# Reshaping a minibinder for Gloeobacter Gll1984

The target, from the Gloeobacter protein Gll1984: MDPMQKILAAFDSSETGFAVFREALDLARATGARLLLMHVLSNDEEGSPSLPITFASQLYPSLDDEPLKQYLEHWKAFERRGLELLNERQVQAEAQGVTVETHQASGNPGRKICDLARAQQVDLIVLGRRGRSTLSEVLLGSVSHYVLHHAPCSVYVVHRKARARAAAAETLQNATN

The 74-residue starting binder: MSAYEVALLIARVYLALGRPSEVVISAPDPDSPDPRKRKVVVAFVDPDEGTVELYDRNGKLLSRRFPADWLPLR

Modelled complex:
């Protein structure tokens, strides 16, 4: 009996998010696990709309709600892009014989990931370290840090680039101590 | 599965794929009644040498594995 039955891949539309999907798919295919794909809408994701609140808008409140309408329209487009991404990944995974379920959620990403993992009895969470491409040898994103402390199961943190042995160990050690 | 067993499983997959990888696993400690207690295992996959080295959170070597120790993945 295969002990790994369900893998949750949590990602965004960034290059790191594609790596998370790729790694989780490879594992699901190798183990026979089902793959649960989760996209969490957050303000930190590249391409998310900016809130229309500024210092000037606090001093001179708009009688016209057009900036808020534009923000909401951009948010709807962001949601749609995320759903399209999930569908594309689902099609790719199913073409390789992997059973897939998809979820999109908004709010606090770390909490949403852990809640879904608990509710679905996930065996492994796969997530990225950060969404940035710049050098960050020892820092985890706030989402990864939260998940590593609260996940009900094993967590695999994907690194985009090969890292020095000491740096990778230090990064996880800092997050879990 | 323990953090060690998960790290080893993933490392075997990546070794079979020929993918140099650093696999970092955090898992609840099955030997602790405290649900917040976690074990960490780091696995380094070297396809050129065909080896996997597993370390604990302090950098202590837990094991070093060679392809002869492993069944091929299909």
């Amino acid at each position: 009996m295969d002990p790994m039955q369900k893998i949750l891949a949590a990602f965004d539309s960034s290059e790191t998010g594609f790596a998370v999907f790729r790694e989780a798919l490879d594992l699901a295919r190798a183990t026979g696990a089902r793959l649960l794909l989760m996209h969490v809408l957050s303000n930190d994701e590249e391409g998310s709309p900016s809130l229309p609140i500024t210092f000037a808008s606090q001093l001179y409140p708009s009688l016209d709600d057009e900036p808020l309408k534009q923000y909401l329209e951009h948010w709807k487009a962001f949601e749609r892009r995320g759903l399209e991404l999930l569908n594309e990944r689902q099609v790719q995974a199913e073409a390789q014989g992997v059973t897939v379920e998809t979820h999109q959620a908004s709010g606090n990403p770390g909490r949403k990931i852990c809640d879904l993992a608990r509710a679905q009895q996930v065996d492994l969470i796969v997530l990225g370290r950060r969404g940035r491409s710049t050098l960050s040898e020892v820092l985890l994103g706030s989402v990864s840090h939260y998940v590593l402390h609260h996940a009900p199961c094993s967590v695999y943190v994907v690194h985009r680039k090969a890292r020095a042995r000491a740096a990778a160990a230090e990064t996880l050690q800092n997050a879990t101590n | 599965m323990s953090a060690y067993e998960v790290a080893l499983l993933i490392a075997r997959v990546y070794l079979a794929l020929g993918r140099p990888s650093e696999v970092v696993i955090s898992a609840p400690d099955p030997d602790s009644p405290d649900p917040r207690k976690r074990k960490v295992v780091v696995a380094f996959v070297d396809p050129d040498e065909g080896t996997v080295e597993l370390y604990d959170r302090n950098g202590k070597l837990l094991s070093r594995r060679f392809p002869a120790d492993w069944l091929p993945l299909r």

The site combines a target helix, bearing E23, L27 and A30, with the target strand from S154 to V157. The binder's first helix lies against both, while its first strand pairs with the target strand through backbone hydrogen bonds.

Every structure and binding outcome here is computed, and none is measured. Each step makes replacements in the best design so far, called the parent.

## Step 1: R57E and P67H

How do R57E and P67H together affect affinity for the target?

Prediction: Affinity shows no discernible change.

Both sit in binder loops. R57 grazes target Q173 and T176, and glutamate grazes A169 and Q173. Neither residue at position 67 makes steady contact. These positions seem peripheral, and the parent stays.

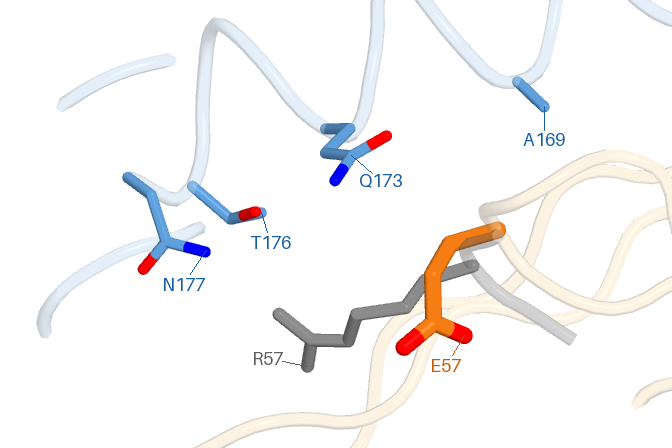
R57E near target A169, Q173, T176 and N177, with the old side chain gray, the new one orange and target residues blue. These views use one predicted model apiece and draw its polar contacts as dashes; the text goes by what most predictions agree on, which may be fewer bonds.

## Step 2: M1I

Does M1I tighten or loosen the modelled complex?

Prediction: It loosens the complex.

The binder's first residue trades a light touch on target S154 for packing against P3, and binder P28 gains contact with target P152. These added contacts do not explain the loss. Methionine stays.

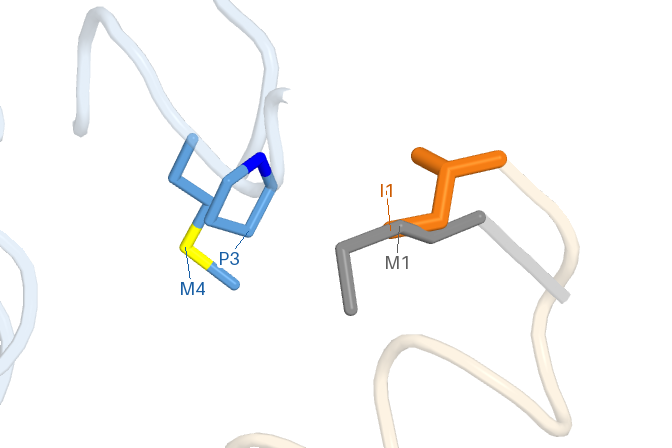
M1I beside target P3 and M4.

## Step 3: L17M

Where does L17M stand relative to the parent in binding?

Prediction: Ahead of the parent.

In the binder's first helix, leucine only brushes target D26, whereas methionine packs against it. The longer, more flexible side chain may reach that surface more easily. L17M is carried forward.

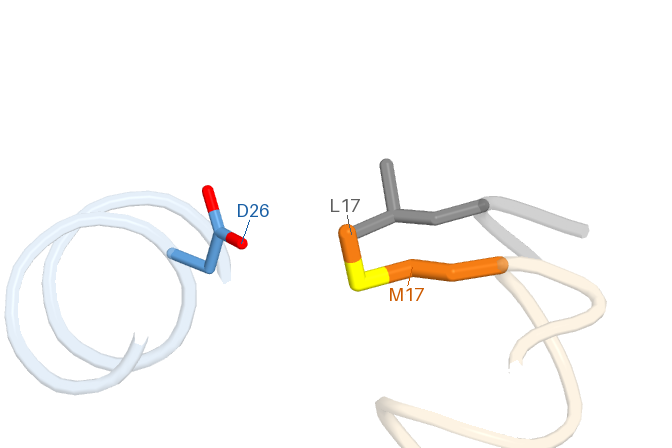
L17M beside target D26.

## Step 4: F44L

Is binding weaker or stronger with F44L?

Prediction: Neither.

In this parent, F44 on the binder's second strand has no lasting target contact. Leucine rests against target R165, and binder R38 against target L148, without evident benefit. Phenylalanine stays.

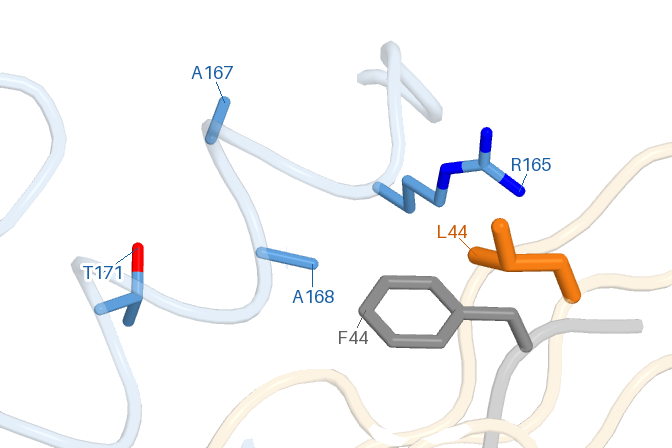
F44L with target R165, A167, A168 and T171.

## Step 5: S26V

Should S26V be avoided?

Prediction: No, it boosts modelled binding.

This first-strand position keeps its backbone pairing with target V155 but exchanges a hydrogen bond to the L148 backbone for packing against L148. Valine favors strands and plausibly suits this nonpolar neighbor. Binder R38 also shifts, leaving the backbone of target C153 for that of H149 and touching H150. S26V is kept.

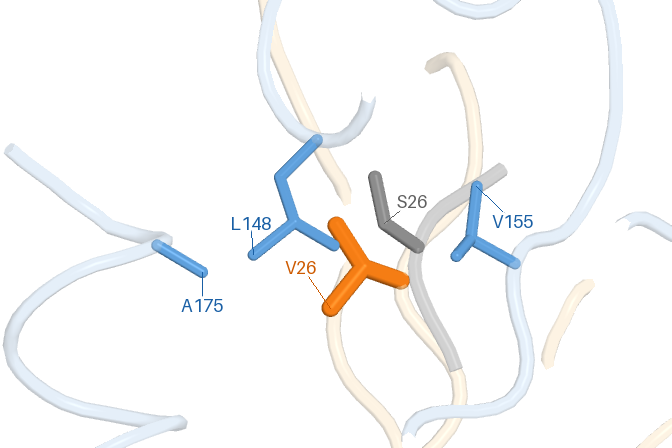
S26V with target L148, V155 and A175.

## Step 6: L9Q

What does L9Q do to affinity?

Prediction: Affinity increases.

Leucine in the binder's first helix lies against target M4. Glutamine keeps that contact, adds P3 and hydrogen-bonds to the backbone of D2 and M4. Its amide probably satisfies exposed polar groups in this target loop. L9Q is kept, although binder V24 loses its backbone bond to target V157.

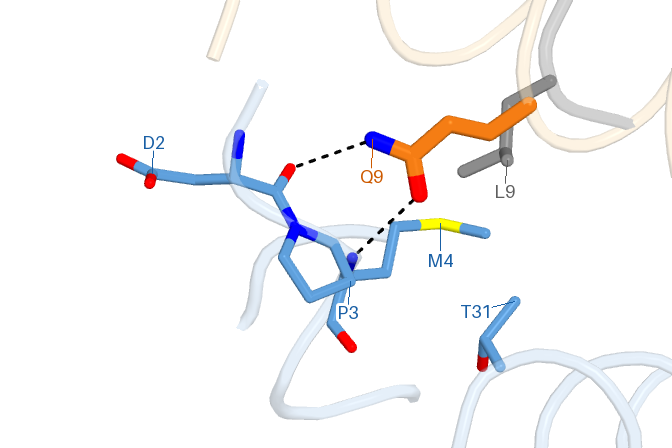
L9Q with target D2, P3, M4 and T31.

## Step 7: M1R

In the model, does M1R tighten or loosen the complex?

Prediction: Neither; it holds about as well.

The binder's M1 now touches target M4. Arginine instead contacts target D2 and bonds to its backbone, while binder Q9 loses its hydrogen bonds to that loop and its packing on P3. The changes may cancel out, and methionine stays.

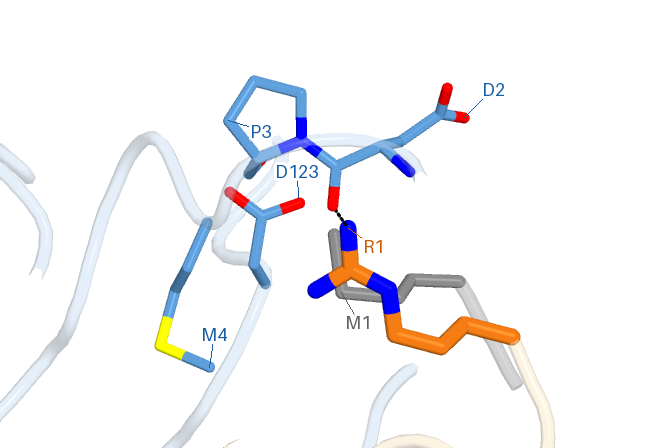
M1R with target D2, P3, M4 and D123.

## Step 8: R19K

How does R19K compare with the parent in binding?

Prediction: Level with the parent.

Either side chain in this binder loop forms a salt bridge with target E23, suggesting that positive charge matters more than exact shape. Arginine stays.

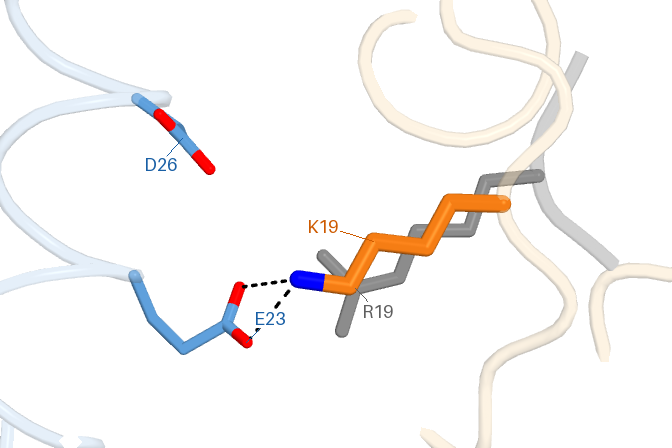
R19K beside target E23 and D26.

## Step 9: P28T

Weaker or stronger: the binder with P28T?

Prediction: Much weaker.

Proline in the binder's first strand nestles against target P152 and C153, while threonine only skims A151 and P152. Binder Q9, E22 and I25 also lose some packing. The rigid ring probably supplies both a close fit and a useful backbone shape. Proline stays.

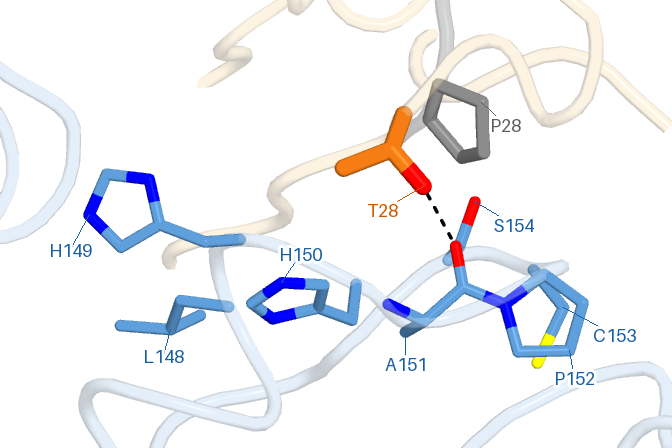
P28T alongside target residues L148 through S154.

## Step 10: R12A and M17H

Should the pair R12A and M17H be avoided?

Prediction: No, computed binding improves.

Both lie in the binder's first helix. Position 12 makes no steady contact before or after, and histidine gives up methionine's now faint touch on target D26. Elsewhere, binder V6 gains packing against target M4 and L124, so the helix may settle differently. Both replacements are carried forward, and neither can be credited alone.

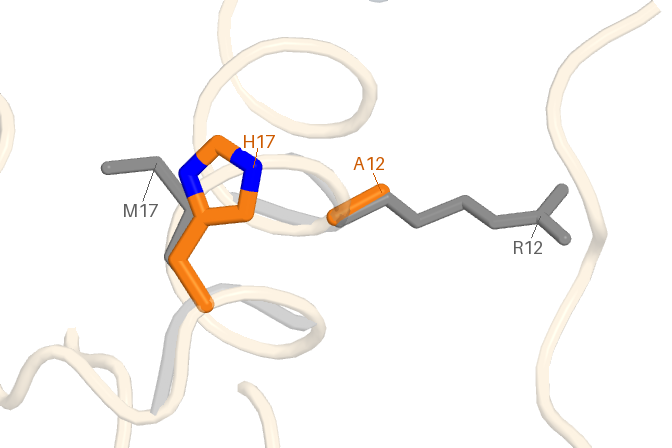
R12A and M17H, with the old binder overlaid on the new pose and no target residue near enough to draw.

## Step 11: A27K

What effect does A27K have on affinity?

Prediction: Affinity decreases.

Alanine in the binder's first strand sits against target S154. Lysine also reaches C153, but neighboring binder P28 moves from target P152 and C153 to H149 and A151. The extra bulk may unseat the proline. Alanine stays.

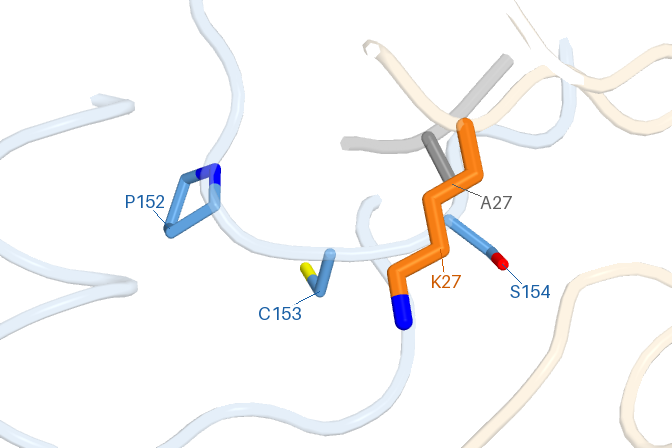
A27K with target P152, C153 and S154.

## Step 12: Y55L

Does Y55L make the modelled complex tighter or looser?

Prediction: Neither.

On the binder's third strand, neither tyrosine nor leucine steadily engages the target here, which probably explains the tolerance. Tyrosine stays.

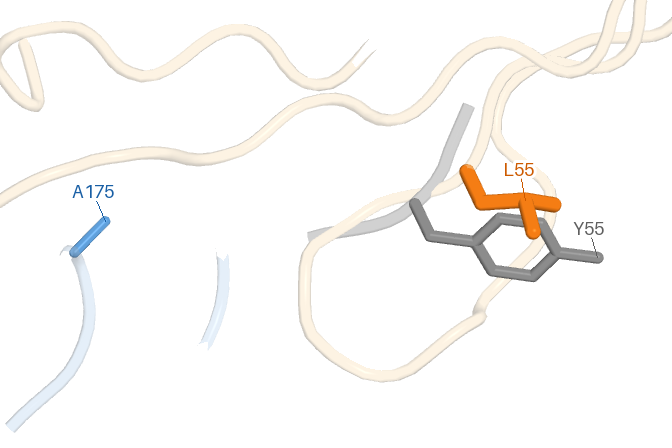
Y55L near target A175.

## Step 13: E22N

Where does E22N place the binder relative to its parent?

Prediction: Behind the parent in binding.

The binder's first-strand glutamate has no persistent contact in this parent. Asparagine bonds to the backbone of target R163 and A164 and leans on R165, so the contacts leave the decline unexplained. Glutamate stays.

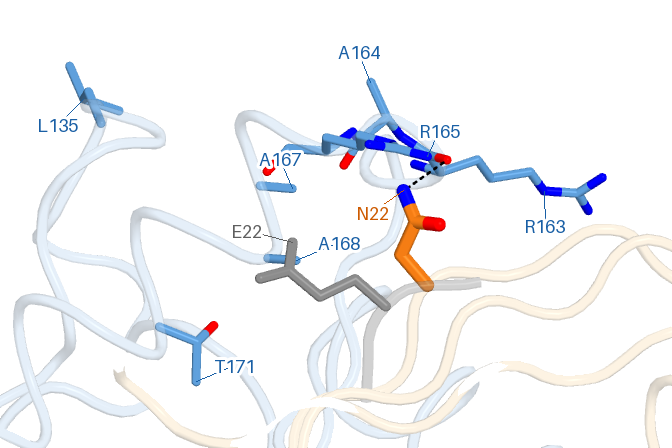
E22N with nearby target residues, including R163, A164 and R165.

## Step 14: F44L

On the current parent, is binding weaker or stronger with F44L?

Prediction: Neither.

This time, neither side chain on the binder's second strand holds a target contact. The result agrees with step 4, and phenylalanine stays.

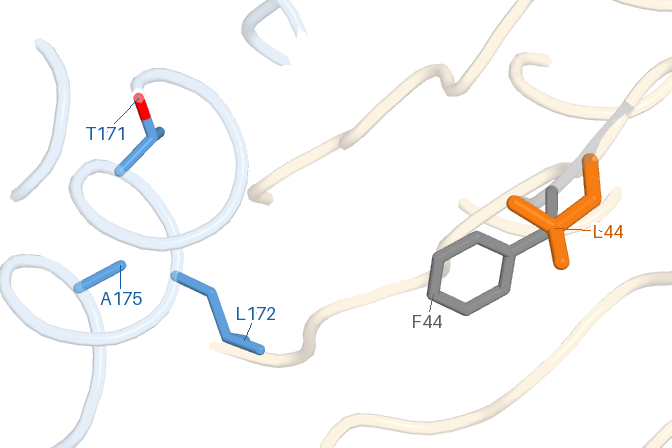
F44L with target T171, L172 and A175.

## Step 15: V6A and V23I

Should the pair V6A and V23I be avoided?

Prediction: Yes, expected binding drops.

V6 in the binder's first helix fits against target M4, L124 and S154, which alanine scarcely reaches. On the binder's first strand, position 23 contacts target Y156 as either valine or isoleucine. Lost packing at position 6 is the likelier cause, though neither replacement is tested alone. Both are discarded.

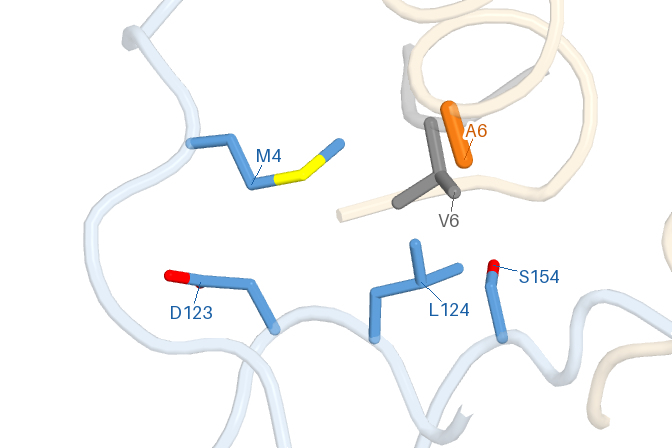
V6A with target M4, D123, L124 and S154.

## The design with L9Q, R12A, L17H and S26V

The best design comes from step 10 and is predicted to bind far better than the start, with a confidently modelled interface.

Its sequence: MSAYEVALQIAAVYLAHGRPSEVVIVAPDPDSPDPRKRKVVVAFVDPDEGTVELYDRNGKLLSRRFPADWLPLR

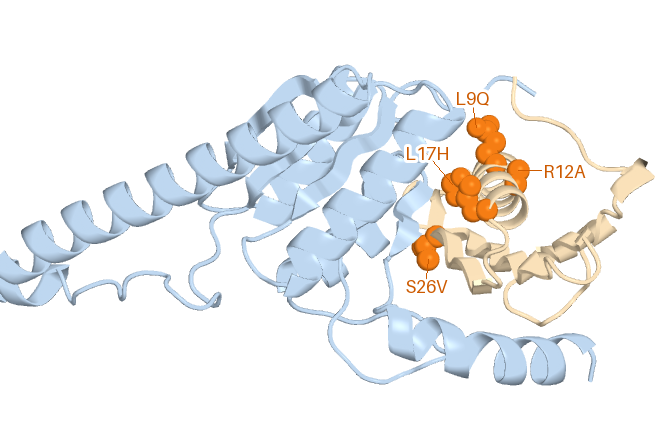
The final complex, with the target pale blue, the binder pale orange and side chains that differ from the start as orange spheres.

## What this target wants

The predictions favor a binder helix with nonpolar V6, I10 and V13 covering target M4, L27, A30 and L124. Polar groups border that patch: binder Q9 bonds to the backbone of target D2 and M4, binder Y14 bonds to target E23 and Y156, and arginine or lysine at binder position 19 pairs with target E23.

Along the binder's first strand, the models favor nonpolar V23 and I25 against target Y156, valine at 26 against target L148 with its backbone paired to V155, a small residue at 27, and proline at 28. Binder positions 44, 55, 57 and 67 tolerate the replacements tried.

The predictions argue most strongly against P28T, and also against A27K, M1I, E22N and the V6A and V23I pair. Several of these add contacts, so a new contact is best judged alongside what happens to the rest of the interface.